# Mutating a nanobody against a Tsukamurella CGNR zinc finger protein

A surface that mixes charged side chains, aromatic rings and exposed backbone poses a chemical problem: a binder must cover it while compensating for the water stripped from its polar groups. This site, formed by helices and loops of a zinc finger CGNR domain-containing protein from Tsukamurella, was such a surface. None of these binders was made or assayed; all structures and outcomes are predictions.

Target sequence: MFSYDTKSALASAAELVNTAPDATTGRLERLPDEAALRDFVARWGWTGPIPIRPDELDRVYAVRALLRELWDSAADEARAVSLINRMLREAHVLPQLARHDDWPYHLHGWSDETPIAERFLAEPAMGLVDMVRADALDRLRVCSAPDCAGVLVDFTRNSSRRYCDDGCNNRLNVAAYRARRA

Starting nanobody: QVQLQESGGGLVQAGSSLRLACAATGSISSLYSVGWYRQAPGKQRGMVAIIYSSDKTNYADSVKGRFTISRDNAKNTVYLQMNSLKPEDTATYYCHAFHIEDTDDTFTFSTYWGQGTQVTVSS

The predicted pose of the binder on its target:
């Protein structure tokens, strides 16, 4: 299906989008400060010194908004590709793709010293190249829960995932149960 | 499904040491990471220390050099050794686990939290 690196990059990008106040029913900014940003990247296994510029949080907010626009445009392939190419340019990812008889694209050129905002452009953009080449942009979805704008990437074999997490699914099941009893 | 149970909290004087333990149901070696977060009254929950399945570790700047996280796979337990405690370390400490399931049929992740254990450091 897809490499672990592609799955991980896109799962963490979806989780980043879902930190925004407009993504979930709580309307809570889940990255309010630098400490929250450090906690977020630590969860995903970023270790060592990570450069944080004075305006890094605002830069991450801009990247988060661009990723949201990509998810919202996933059904429009031309628009999605345009956004992906913008991400590649802004992260200074020059695609040095070696294709050897259907080998996947290889990512080059970032380090533990790459600032957070640039990594959240570059890593998801390279994973999205894989998604486009596999004709799999339809796996980028907005949550099916009616009060949720959270996003997800569906890596199930049967393309069956429709909710951004189990909490949204559980809320719908509880609401349906209560509606039957009302 | 993973359940986490913290222990080892208490009331101590500044400069003292405590060791927190987080016991897990299921194998902690299969988890992507296990760690400790803390929350003081009126503050947001923040990362303290994380140990990854690779044995790499990550610490908040405020605790580096004083706190050490470790894992004992045989006891299915993660420890936080807290030395040179300060009043600023007063908080509820929560064990946290992050699991990534990557199979032919799915790629999902889950977050698990313990109930919390209180650490109070008096001056």
């Amino acid at each position: 299906m897809f490499s672990y690196d592609t799955k991980s990059a896109l799962a963490s990008a979806a989780e980043l989008v879902n930190t925004a106040p407009d993504a979930t029913t709580g309307r809570l900014e889940r990255l309010p400060d630098e400490a929250a940003l450090r906690d977020f990247v630590a969860r995903w296994g970023w270790t060592g010194p990570i450069p944080i510029r004075p305006d890094e949080l605002d830069r991450v907010y801009a990247v988060r908004a661009l990723l949201r626009e990509l998810w919202d445009s996933a059904a429009d392939e031309a628009r999605a590709v345009s956004l992906i190419n913008r991400m590649l340019r802004e992260a200074h990812v020059l695609p040095q793709l070696a294709r050897h008889d259907d080998w996947p694209y290889h990512l080059h050129g970032w380090s533990d010293e790459t600032p957070i905002a640039e990594r959240f452009l570059a890593e998801p953009a390279m994973g999205l190249v894989d998604m486009v080449r596999a004709d799999a942009l339809d796996r980028l979805r907005v949550c099916s829960a009616p009060d949720c704008a959270g996003v997800l990437v569906d890596f199930t074999r049967n393309s069956s995932r429709r909710y951004c997490d189990d909490g949204c699914n559980n809320r719908l099941n509880v609401a349906a149960y209560r509606a039957r009893r009302a | 499904q993973v359940q986490l149970q913290e222990s080892g909290g208490g009331l101590v004087q500044a400069g003292s040491s405590l060791r927190l333990a987080c016991a897990a149901t299921g194998s902690i070696s299969s988890l992507y990471s296990v760690g400790w977060y803390r929350q003081a009254p009126g503050k947001q929950r923040g990362m303290v220390a994380i140990i990854y399945s690779s044995d790499k570790t990550n610490y908040a700047d405020s605790v580096k050099g004083r706190f050490t996280i470790s894992r004992d796979n045989a006891k299915n337990t993660v420890y936080l050794q807290m030395n040179s405690l300060k009043p600023e370390d007063t908080a509820t400490y929560y064990c946290h686990a992050f699991h990534i399931e990557d199979t032919d049929d799915t790629f999902t992740f889950s977050t698990y939290w313990g109930q919390g254990t209180q650490v109070t450091v008096s001056s």

Numbering runs sequentially along each chain, not by an antibody scheme. In the starting model, binder Y32, Y52 and N58 hydrogen-bonded to the backbone of target W44, A42 and W46, respectively. In CDR3, F98, F107 and F109 supplied packing, while D102 and D105 paired with target K7 and R157. Each mutant was compared with the incumbent, the best design up to that point.

## Y52→D

Aspartate replaced binder Y52 in CDR2, which hydrogen-bonded to the backbone of target A42 and lay against target G45 and T47. The mutant was expected to bind less tightly than the incumbent. It had no reliable pose, but a short carboxylate probably could not stand in for the ring.

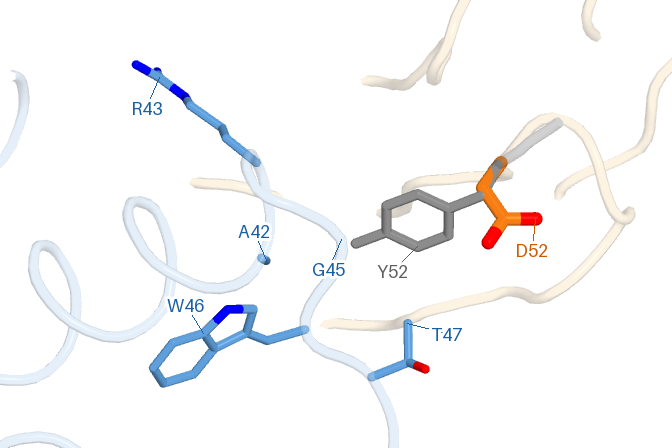
Y52→D, with the old side chain gray, the new one orange, and target A42, R43, G45, W46 and T47 blue. Each close-up shows one of several predicted models, with close polar atoms joined by dashes; a bond that most other predictions lack is treated as absent in the text.

## Y52→A

Alanine removed both the ring that covered target G45 and T47 and the hydroxyl group. The predicted effect on binding was unfavorable. The complex could not be placed with confidence; a methyl group presumably left too little to reach the target.

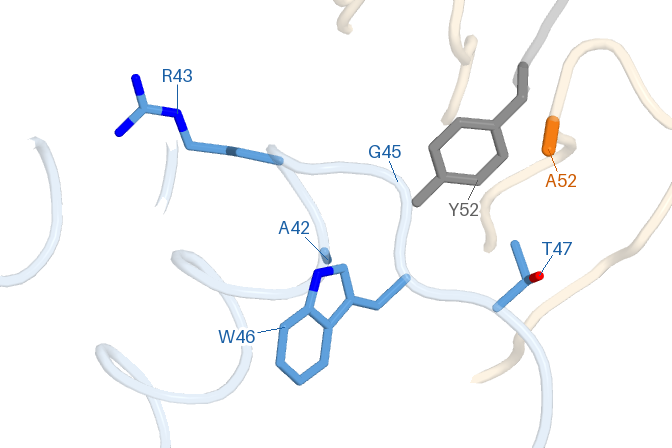
Y52→A beside target A42, G45 and T47.

## F107→L

Binder F107 in CDR3, nestled among target Y4, K7, S8, A11 and F155, became leucine. With this mutation, predicted binding suffered. No dependable pose emerged, though leucine, smaller and branched, may have filled that space less well than a flat ring.

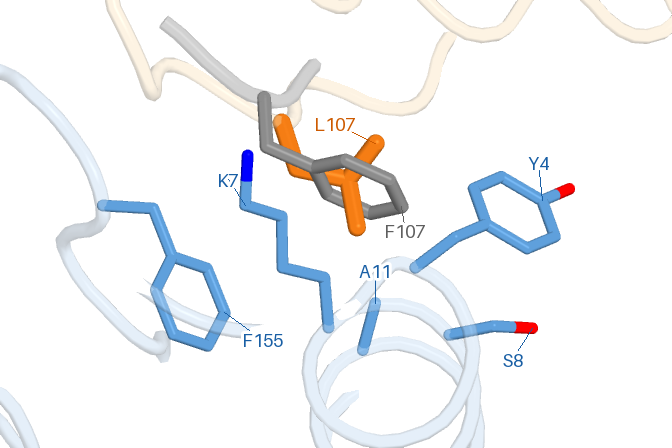
F107→L among target Y4, K7, S8, A11 and F155.

## Y52→F

Phenylalanine kept the ring of binder Y52 but lacked a hydroxyl to offer the backbone of target A42. Frankly, the mutant looked like a step backward in the predictions. Its pose was uncertain, but because only the hydroxyl differed, that hydrogen bond probably mattered.

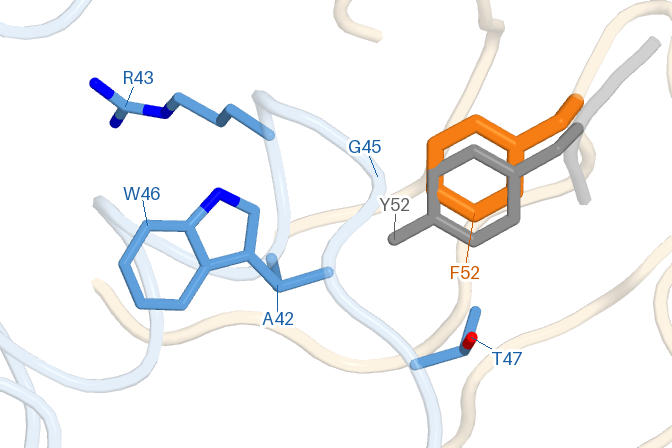
Y52→F near target A42, G45 and T47.

## F98→Q

Glutamine replaced binder F98, a CDR3 residue resting on target R43 and W44. In the modelled complex, the mutant bound less favorably than the incumbent. Its contacts were unresolved; a flexible amide plausibly made a poorer partner for the flat faces of arginine and tryptophan.

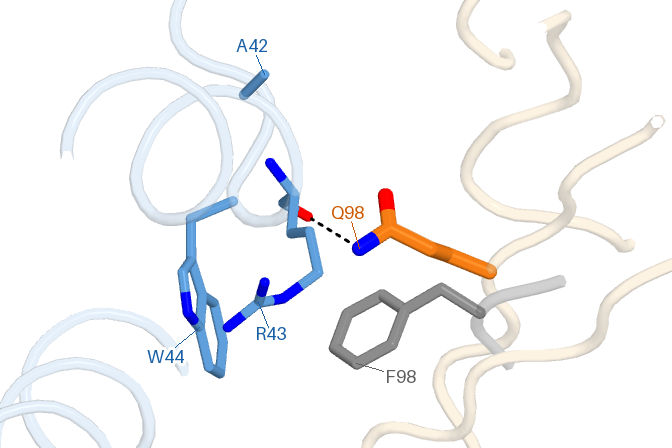
F98→Q with target A42, R43 and W44.

## T103→W

Binder T103 in CDR3, which only grazed target K7, became tryptophan. This mutant was predicted to hold the target less tightly than the incumbent. Without a trustworthy pose, the contacts offered no explanation.

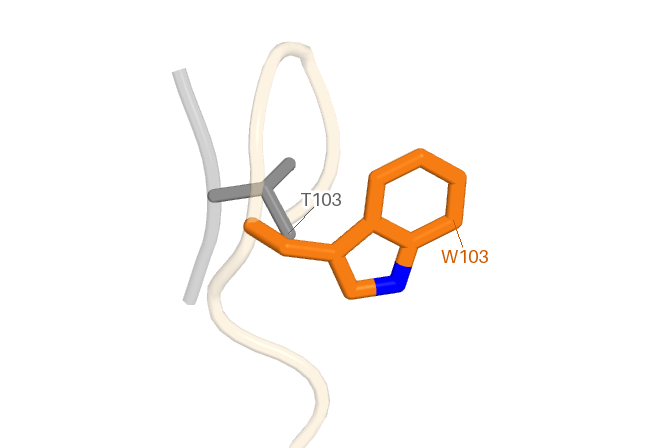
T103→W, with no target residue near enough to draw.

## Y52→K

Lysine took the place of binder Y52 against target A42, G45 and T47. The computed effect on binding was adverse. No clear pose resulted. Lysine can donate hydrogen bonds, but its flexible, charged chain was probably a poor substitute for a rigid ring.

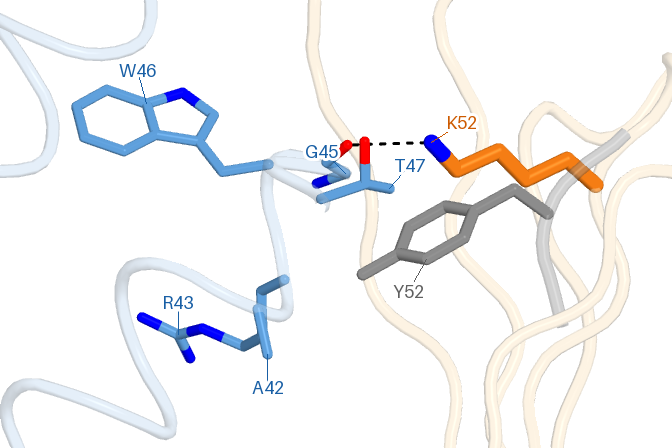
Y52→K alongside target A42, R43, G45 and T47.

## Y52→N

Asparagine put a short, neutral amide where binder Y52 had reached the backbone of target A42. Here, modelled binding weakened. The geometry remained in doubt, although asparagine was likely too short to span the same distance.

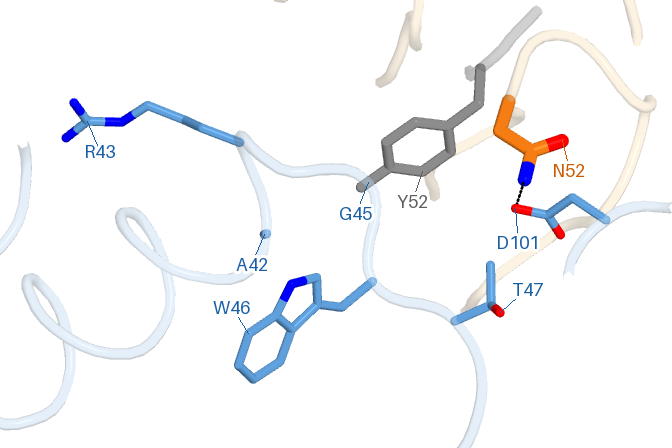
Y52→N with target A42, G45, T47 and D101.

## I100→L

Binder I100 in CDR3, in marginal contact with target Y4 and W44, became its isomer leucine. On the predictions, this looked like a setback. No settled pose was available to show why moving a branch point should matter.

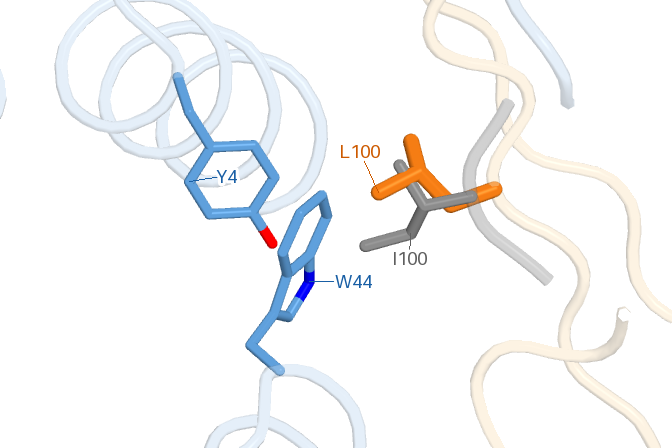
I100→L near target Y4 and W44.

## Y52→Q

Glutamine offered a longer amide in place of binder Y52 and its contacts with target A42, G45 and T47. When modelled with the target, the mutant bound less favorably than the incumbent. Its placement was unreliable, but hydrogen-bonding ability without a ring again seemed insufficient.

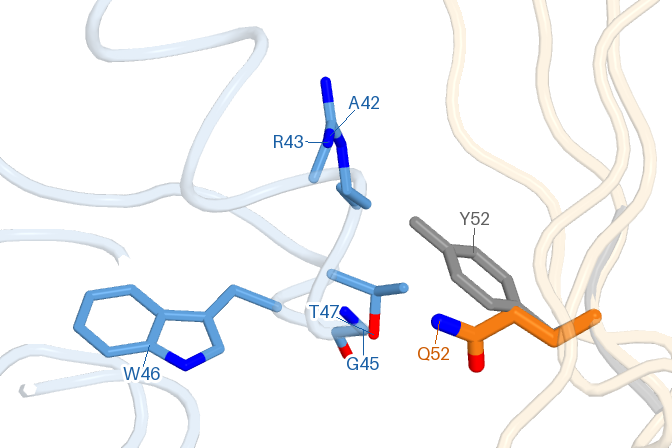
Y52→Q laid onto the earlier design's pose, with target A42, G45 and T47.

## D104→E

Binder D104 in CDR3, which just brushed target R157, was lengthened to glutamate. The mutant was expected to bind more tightly than the incumbent. E104 formed a salt bridge with that arginine, suggesting that the extra methylene brought an already suitable charge within reach. The mutation was carried forward.

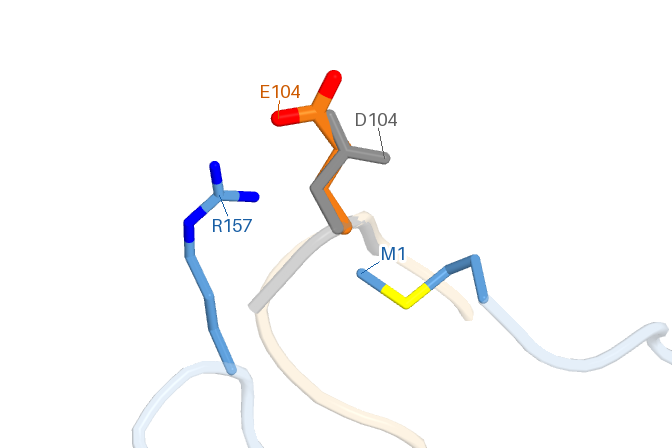
D104→E with target M1 and R157.

## Y52→S

In the new incumbent, serine replaced binder Y52, keeping a hydroxyl but removing the ring that lay on target G45 and T47. The predicted effect on binding was strongly unfavorable. No firm pose emerged; a hydroxyl so near the binder's main chain probably could not reach target A42.

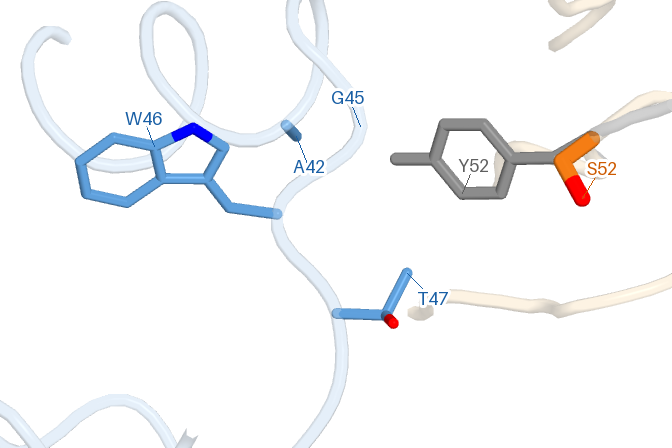
Y52→S superimposed on the earlier design's pose, with target A42, G45, W46 and T47.

## T106→D

Binder T106 in CDR3, lightly touching target F155 and T156, became aspartate. With this change, computed binding improved greatly. D106 packed against target T156 and formed a salt bridge with target R161. Engaging a previously unused arginine likely explained the gain, and D106 joined E104 in the incumbent.

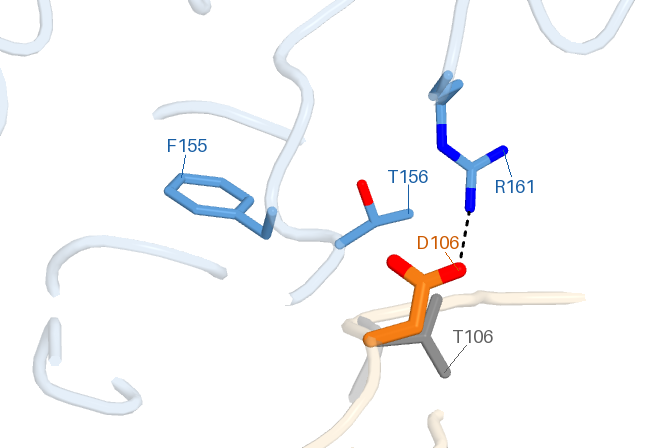
T106→D beside target F155, T156 and R161.

## F98→R

Arginine replaced the binder F98 ring that rested on target R43 and W44. In plain terms, the modelled mutant looked like a step down. R98 made a salt bridge with target E15 but sat close to the like charge of target R43.

Elsewhere, binder Y32 gained a hydrogen bond to the backbone of target G45, binder Y37 gained one to target D39, and binder K56 settled against target T47. However, binder F107 and F109 lost their packing on target A11 and E15, respectively. Repulsion and lost packing apparently outweighed the additions.

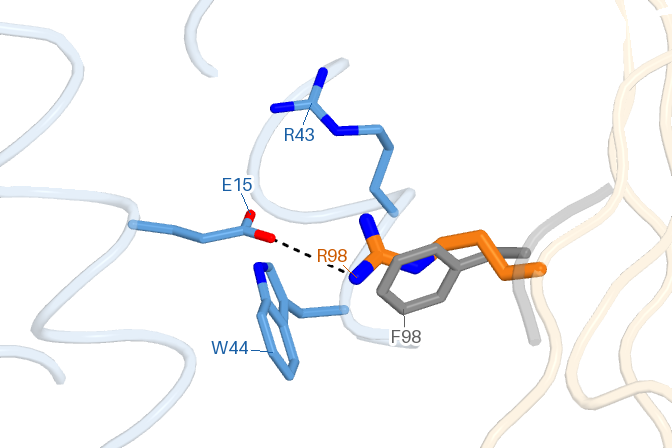
F98→R among target E15, R43 and W44.

## Y52→A with E104 and D106

Alanine again replaced binder Y52, the partner of target A42, G45 and T47, now alongside a more acidic CDR3. In the computed complex, the mutant bound far less favorably than the incumbent. A52 merely skimmed target T47, and a new hydrogen bond from binder Y37 to target D39 seemingly could not make up for the tyrosine.

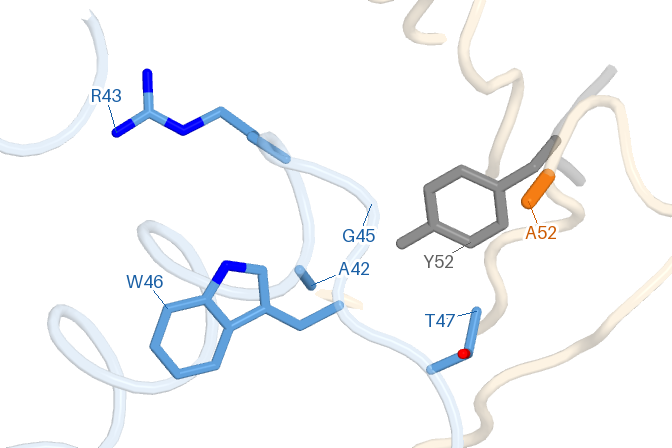
Y52→A near target A42, G45 and T47.

## T111→D

Binder T111 in CDR3, in glancing contact with target R43, became aspartate. The mutant was predicted to grip the target more tightly than the incumbent. D111 formed a salt bridge with that arginine, probably complementing the packing that binder F98 already provided there. The incumbent now carried E104, D106 and D111.

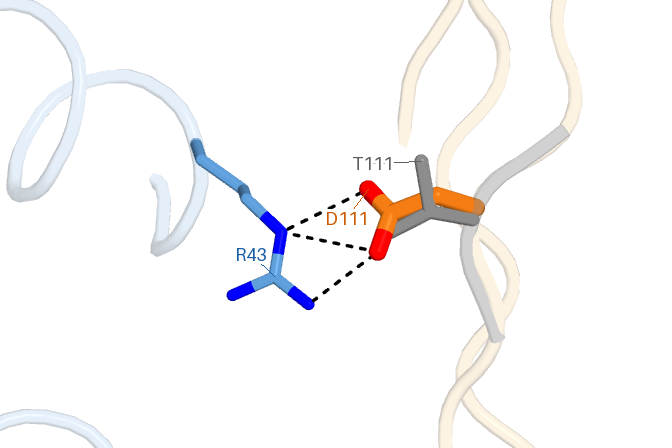
T111→D next to target R43.

## Y52→A with E104, D106 and D111

In this incumbent, binder Y52 still engaged target A42, G45 and T47, and it was once more cut back to alanine. The computed effect on binding was highly unfavorable. A52 kept no persistent target contact, although binder Y37 and I100 now packed against target D39 and W44, respectively. The added salt bridges apparently had not made the tyrosine dispensable.

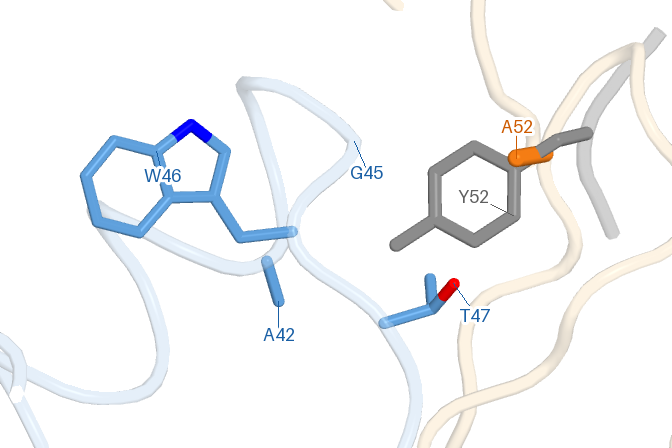
Y52→A with target A42, G45, W46 and T47.

## I50→P

Proline replaced binder I50 in CDR2, which leaned on target A42. Honestly, the prediction looked like a wash. P50 made no lasting contact with the target, while binder I100 gained packing on target W44. Either the lost contact was minor or the new one may have offset it. The incumbent stayed, with I50 intact.

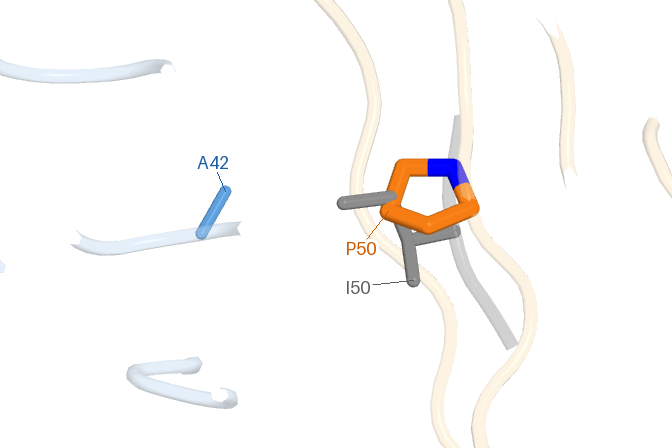
I50→P beside target A42.

## What this target wanted from a binder

The best design combined D104→E, T106→D and T111→D. It was predicted to bind far better than the starting nanobody, and its interface was modelled with confidence.

Final sequence: QVQLQESGGGLVQAGSSLRLACAATGSISSLYSVGWYRQAPGKQRGMVAIIYSSDKTNYADSVKGRFTISRDNAKNTVYLQMNSLKPEDTATYYCHAFHIEDTEDDFTFSDYWGQGTQVTVSS

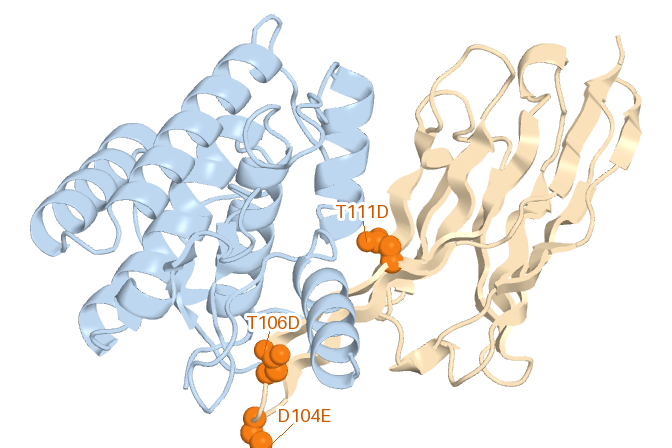
The whole final complex, with the target pale blue, the binder pale orange, and side chains that differ from the start as orange spheres.

The predictions favored acidic CDR3 side chains within reach of the target's basic residues: binder D102 at K7, E104 and D105 at R157, D106 at R161, and D111 at R43. Every gain turned a marginal contact into a salt bridge, and position 104 suggested that length mattered as well as charge.

They also favored keeping the binder's aromatic contacts: tyrosine at 52, apparently for both ring and hydroxyl, and phenylalanine at 98 and 107. Binder Y32, M47, N58 and F109 contacted the target too, but like D102 and D105 they were never varied. Position 50 tolerated proline without benefit.

The predictions argued against every replacement tried at binder positions 52, 98 and 107, including a positive charge beside target R43. They also disfavored leucine at binder position 100 and tryptophan at 103, so a faint contact did not by itself make a position safe to change.